Side-chain swaps in a nanobody modelled against FlbT

The target is the flagellar biosynthesis repressor FlbT from Betaproteobacteria: MSLKISLKAGERIFVGGAVIQNGPTPCEFLIHNDVPLLREKDILNEDEATSHCRRIQLCVQLMYMDRPNLTGYQKKYAQLVDELLIAAPSTASFVADINHHLAFGEYYHAIKSAKRLVAYEEELIRHAQST

The starting binder is a nanobody (VHH): QVQLQESGGGLVQAGGSLRLSCAGSGRTFFIRYRAWFRQAPGKEREFVSSIHSFLEEQVYRDSVKGRFTIARDNAANAVYLQMNSLKPEDTAVYYCAALILPRRVAYWGQGTQVTVSS

Modelled complex:
């Protein structure tokens, strides 16, 4: 199944291990095979990874974007997840969803699952502040 | 769009120390490494040290191991190079760099001169 991609002028996208930057005018193209992709707006910037769960999201993102360092990211991920589960056991189902997608090499879905974990973390923080 | 600005260069006697600083700004989500390179007159620019932006693993050119230390300050979006036991052969323009991929520098600073007198 083909996926249609539209990019704004200058917009960057990560496709199957490559970083592509569009030129000065909008463009459209088709991707004919099933490859992971991340639009620039959906990529977590490093200085935005200020919480424990955002560091987990960034780690998952890096597993895909920087394959030569995959083993390092996997080790760091395990450490961050272990720390999270001790501090907030209620995150276990979110972690399981991420782990499932990682085991099947589904990095886009793993990142989306990590975003749900981040959203949950933000709710926990808001509830703690409102009490 | 990443901008890098070095400071801290100067003249120092052999055996002395300097600390170089590199302030960064702009969106960095593709950056994997922060690094220092140097270029002596008539020579090619050469790698000095790098630090992985997330894993914080450090790499050093053999000739500077044990003398130079790279460090990152996440709060200041800065990278430092502590240079101890300086030798005349360390004399060069030192460049801060940000790398998107291994072996590919995406952004350079303007450079800062380090001169080690004997």
């Amino acid at each position: 199944m083909s996926l249609k991609i539209s990019l704004k002028a200058g917009e960057r996208i990560f496709v199957g291990g490559a970083v592509i930057q569009n030129g000065p005018t909008p463009c459209e193209f088709l991707i004919h095979n099933d490859v992971p992709l991340l639009r620039e707006k959906d990529i977590l910037n490093e200085d935005e990874a200020t919480s424990h769960c955002r560091r987990i999201q960034l780690c998952v993102q890096l597993m895909y974007m920087d394959r030569p360092n995959l083993t390092g990211y996997q080790k760091k991920y395990a450490q961050l997840v272990d720390e999270l589960l001790i501090a907030a056991p209620s995150t276990a189902s979110f972690v399981a969803d991420i782990n499932h997608h990682l085991a099947f090499g589904e990095y886009y879905h793993a990142i989306k699952s990590a975003k749900r974990l981040v959203a949950y973390e933000e709710e926990l923080i808001r509830h703690a502040q409102s009490t | 769009q990443v901008q890098l600005q070095e400071s801290g260069g100067g003249l120092v006697q052999a055996g002395g120390s300097l600390r170089l600083s590199c302030a960064g700004s702009g969106r960095t989500f593709f950056i994997r490494y922060r690094a220092w390179f140097r270029q002596a007159p008539g020579k090619e620019r050469e790698f000095v040290s790098s630090i992985h932006s997330f894993l914080e693993e450090q790499v050093y050119r053999d000739s500077v191991k044990g003398r130079f230390t790279i460090a990152r300050d996440n709060a200041a979006n800065a990278v430092y190079l502590q240079m101890n036991s300086l030798k005349p052969e360390d004399t060069a323009v030192y460049y801060c760099a940000a790398l998107i991929l291994p072996r590919r520098v995406a952004y350079w600073g303007q450079g800062t001169q380090v001169t080690v007198s004997s």

Residues are numbered sequentially along each chain, not by an antibody scheme. The site on FlbT spans strand residues R12, F14 and V19, loop residues including I43, N45 and D66, and a helical face where L58, C59, L62, M65 and Y73 lie among charged E46, R55 and K76. Initially, the nanobody's CDR1 mainly meets the strands and loops, while CDR2 meets the helices. All structures and outcomes described here are computed, and none rests on a measurement.

1. The first design swaps T28Q and F29H in CDR1, and predicted affinity stays about level with the start. Binder residue 28 loses its backbone hydrogen bond to target N45. H29 gives up the phenylalanine's contacts with target R12 and I43 but hydrogen-bonds to E40, so a polar gain may offset the losses. Neither swap is kept.

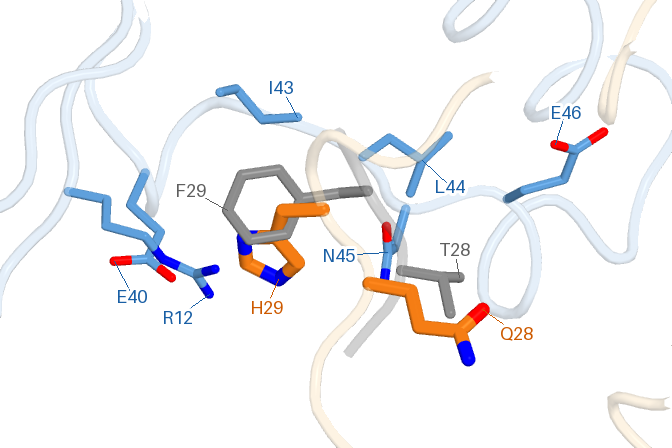
F29H and T28Q near target R12, E40 and N45, with old side chains gray, new ones orange and target residues blue. In every panel, a dashed line is a polar contact in that particular model; the text follows the consensus of the predictions, so the two can differ.

2. With F30Y, R32V, S53E and F54P, computed binding goes down sharply. No reliable pose emerges, leaving only the old contacts to interpret. Proline removes the binder ring that lay against target L58, C59, L62 and Y73, and glutamate puts a negative charge where serine bonded to target E46. Either could contribute.

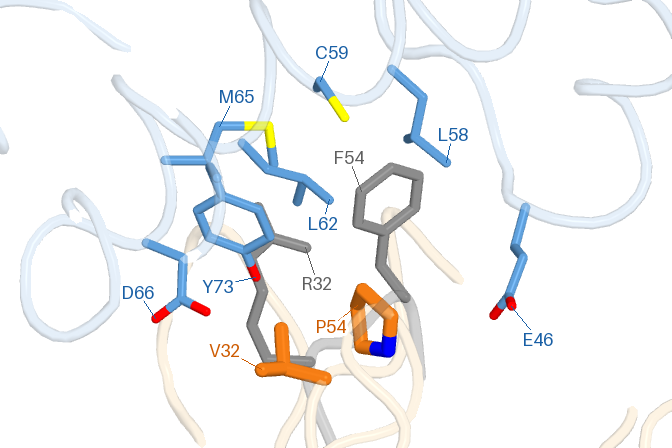
F54P and R32V with target L58, L62, D66 and Y73.

3. Combining R32L, Y33T, S53P and A106Y leaves the modelled interaction essentially unchanged. Binder L32 still touches target D66, but P53 lacks the hydroxyl of serine and loses the hydrogen bond to E46. The pose shifts, bringing binder F30, L101 and P102 against target L62, M65 and F14, respectively, perhaps in compensation.

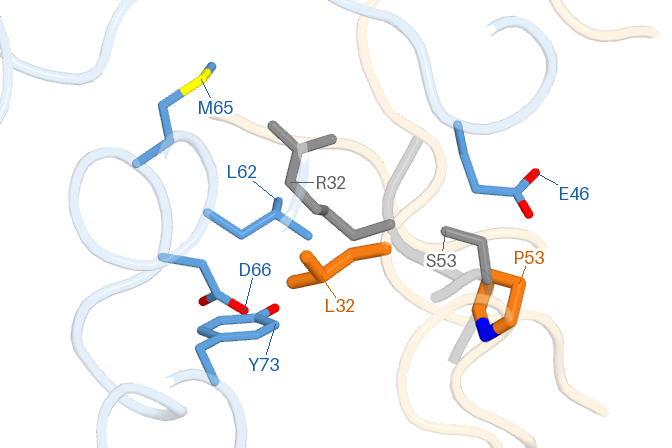
R32L and S53P with target E46, L62 and D66.

4. The set R27F, S53R, F54Y and Y107N is predicted to destabilize the complex. Binder R53 gains a salt bridge to target E46, but residue 27 loses its own to E40. In a shifted pose, binder residues 54 and 32 also part from target R55 and D66, respectively. These losses may outweigh the new helical contacts of binder F29.

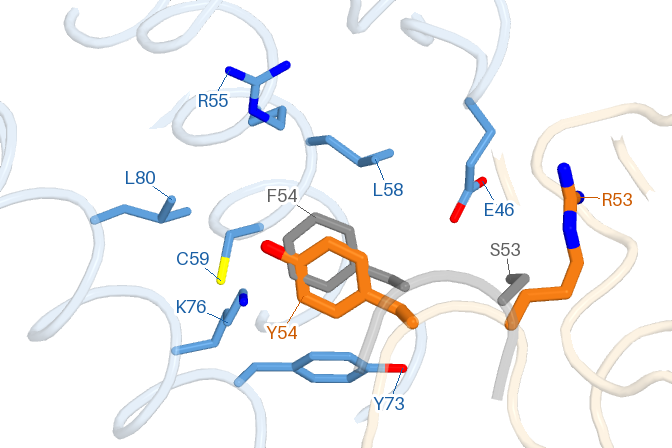
F54Y and S53R with target E46, R55, L58 and Y73.

5. After F29L and F54V, computed binding is about the same. Binder L29 only grazes target N45, whereas V54 retains L58, C59, L62 and Y73, suggesting that a small hydrophobic side chain can serve this patch. A new salt bridge from binder E56 to target K76 may help balance the lost surface.

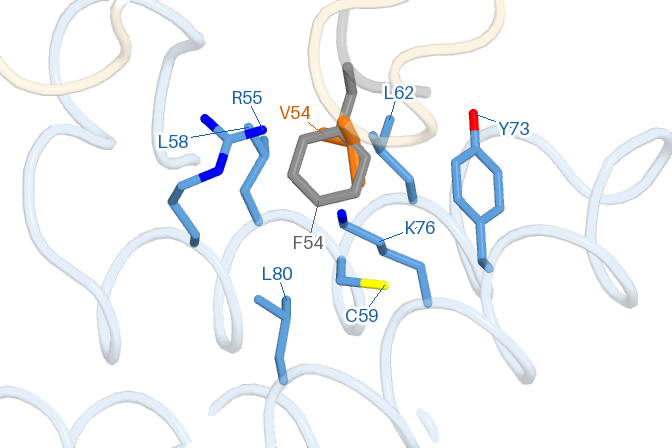
F54V with target L58, C59, L62 and Y73.

6. The single swap T28I makes no appreciable difference to predicted affinity. The binder's backbone hydrogen bond from this position to target N45 disappears and isoleucine finds no lasting partner, so that bond seems dispensable. The starting nanobody remains the best design so far.

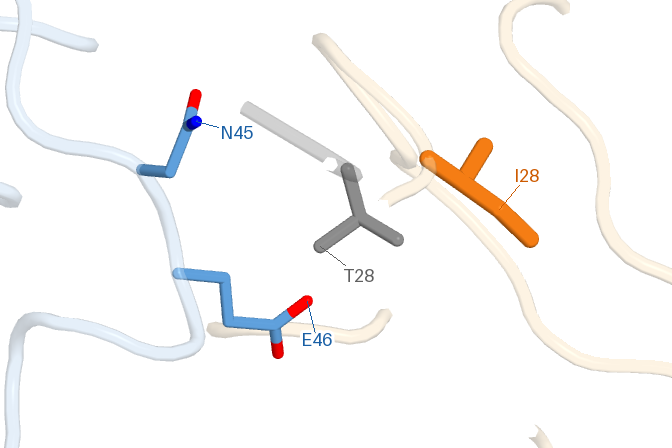
T28I beside target N45 and E46.

7. When S53H is paired with L101T, predicted affinity increases. Binder H53 keeps the hydrogen bond to target E46 and also rests against that glutamate, as a polar ring can. Residue 101 has no persistent target contact before or after, making histidine the likelier cause, although the swaps are not separated. Both are carried forward.

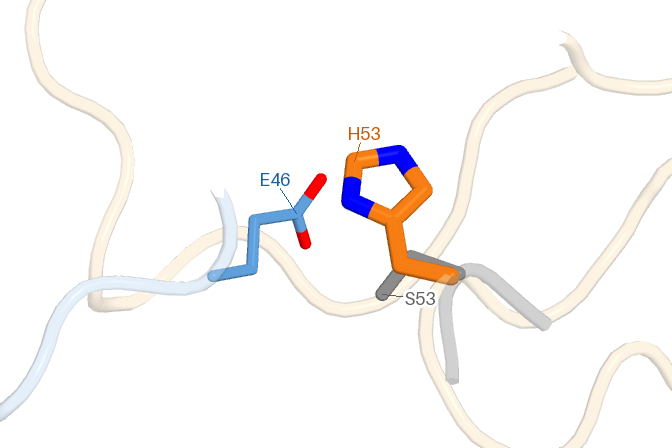
S53H beside target E46.

8. R32F is added alone, and the modelled interaction gets weaker. In the best design so far, binder R32 touches target L62 and forms a salt bridge with D66. Phenylalanine keeps L62 and reaches M65, which apparently does not repay the lost charge pair.

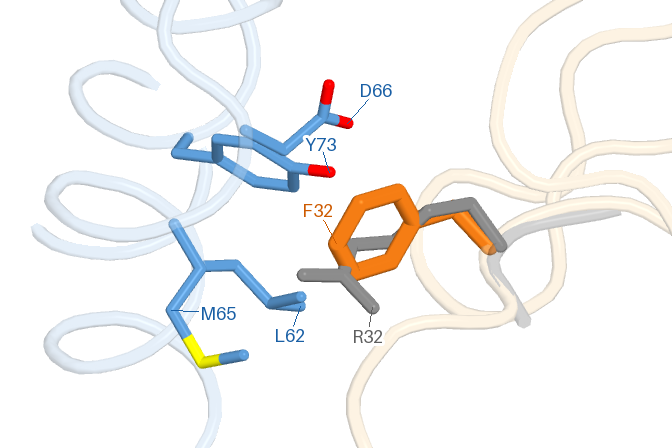
R32F with target L62, M65 and D66.

9. Together, T28S, F30L, R32F and P102Q are predicted to stabilize the complex. The pose shifts, and binder F32 now lies against target N45, E46, L58 and L62. Binder L30 leaves target R12, keeps V19, and adds F14, I43, M65 and a backbone hydrogen bond to N45. Target D66 loses its salt bridge but gains hydrogen bonds with binder Y33 and, through backbone, Q102. This rearrangement may explain why phenylalanine is accommodated here despite its cost alone. All four swaps enter the best design so far.

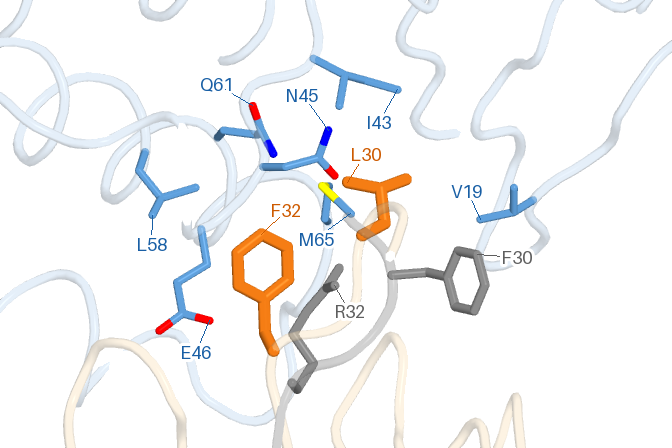
R32F and F30L with target V19, I43, N45, L58 and M65.

10. Predicted affinity is lower with F32H and L55V. Of the phenylalanine's four target partners, the more polar H32 keeps only L62, while the shorter binder V55 loses target G72. The backbone bond from binder L30 to target N45 also goes. Reduced hydrophobic coverage at either swapped position could be responsible.

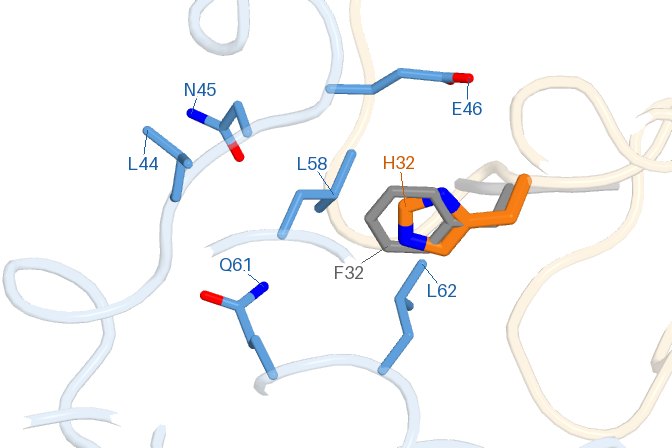
F32H with target N45, E46, L58 and L62.

11. L55E and R104L make the modelled interaction much weaker, and the nanobody cannot be placed with confidence. Binder L55 had rested against target G72, Y73 and K76, whereas R104 only brushed G17. A carboxylate is costly to bury, so it plausibly suits this spot poorly despite the nearby lysine, though neither swap is tested alone.

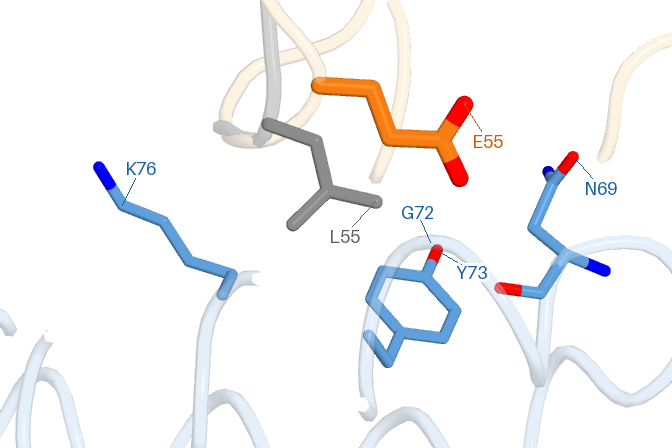
L55E with target G72, Y73 and K76.

12. With F29I and H53K, computed binding goes down. Binder I29 retains target E40 but loses the ring's contacts with R12, V19 and I43. Binder K53 still touches target E46, yet lacks histidine's hydrogen bond, suggesting that opposite charge alone is no substitute. Both losses may matter.

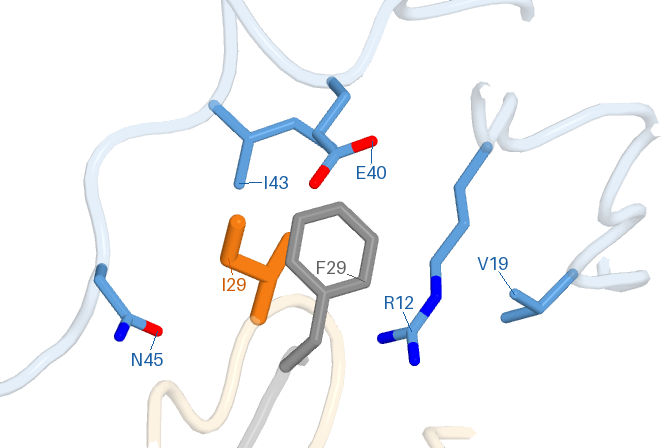
F29I with target R12, V19, E40 and I43.

13. The lone CDR3 swap R104N gives higher predicted affinity. Where arginine hardly reached target G17, asparagine hydrogen-bonds to its backbone. Glycine offers only main-chain partners, and a short amide probably meets them more readily than a long, flexible arginine. This becomes the best design so far.

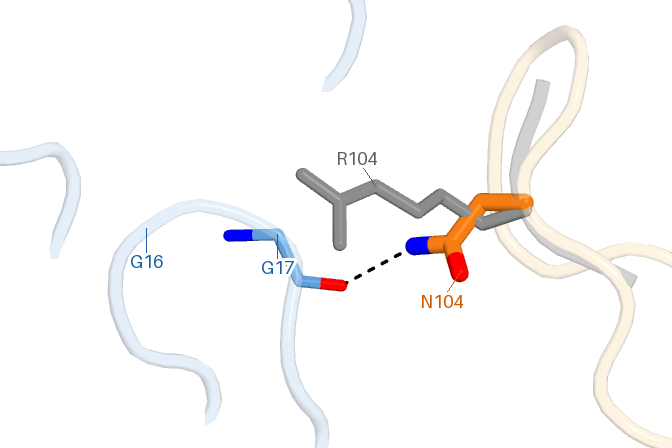
R104N beside target G16 and G17.

14. On introducing F32L and F54D, predicted affinity decreases steeply. Binder D54 abandons target R55, L58, C59 and K76 and merely skims the like-charged E46. Binder L32 keeps target L62 and adds D66, but loses N45, E46 and L58. Removing both rings probably leaves the hydrophobic helical face poorly covered.

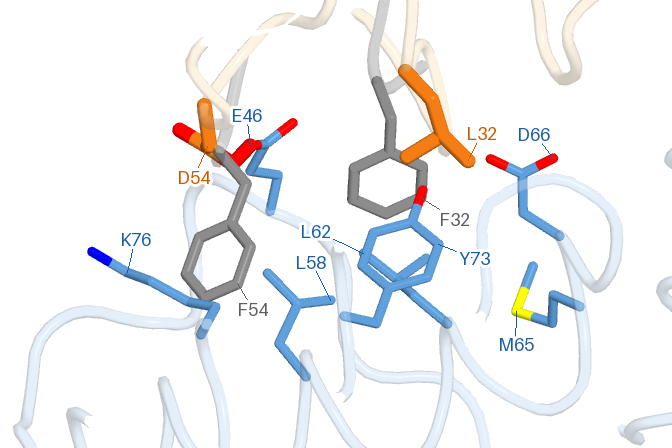
F32L and F54D with target E46, L58, L62 and K76.

15. L30F with Y33L is predicted to destabilize the complex greatly. Binder F30 keeps all of leucine's target contacts, but L33 cannot make the tyrosine's hydrogen bonds to target D66 and N69. That loss is the most direct explanation. However, binder F29 and F32 also shed contacts, so the bulkier residue 30 may disturb its neighbours.

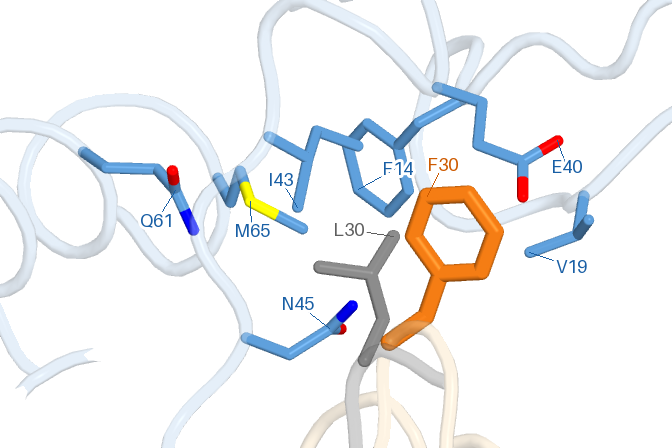
L30F with target F14, V19, I43 and M65.

The best design overall is design 13, which carries T28S, F30L, R32F, S53H, L101T, P102Q and R104N. Its predicted affinity is far higher than that of the start, and its interface is modelled with confidence.

Its sequence is: QVQLQESGGGLVQAGGSLRLSCAGSGRSFLIFYRAWFRQAPGKEREFVSSIHHFLEEQVYRDSVKGRFTIARDNAANAVYLQMNSLKPEDTAVYYCAALITQRNVAYWGQGTQVTVSS

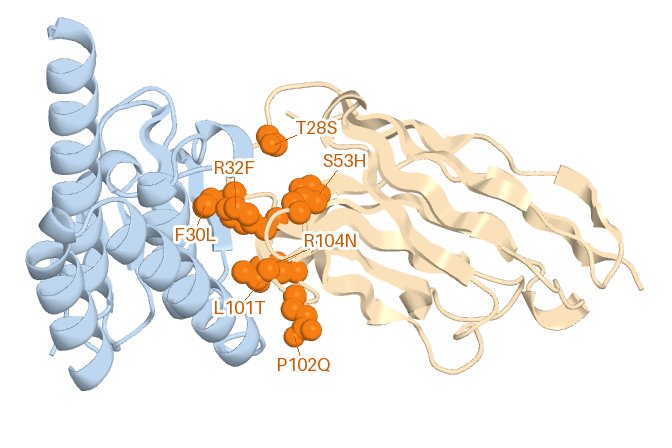
The final complex, with the target pale blue, the binder pale orange and side chains that differ from the start as orange spheres.

Against FlbT, the predictions favor hydrophobic coverage of two patches. Binder F29 and L30 cover the target surface around V19 and I43, while binder F32, F54 and L55 cover the helical face from L58 to K76. Valine appears tolerable at position 54 in the starting context, and phenylalanine at 32 is favored only with accompanying swaps and a shifted pose.

Around these patches, the models prefer hydrogen-bonding residues: binder Y33 for target D66 and N69, H53 for E46, and N104 for the backbone of G17. They argue against giving up the salt bridge to target D66 without supplying other polar partners. On the less direct evidence of combined swaps, they also disfavor acidic residues at binder positions 53 to 55, long basic residues at 53, proline at 54 and removal of Y33 once it bonds to the target.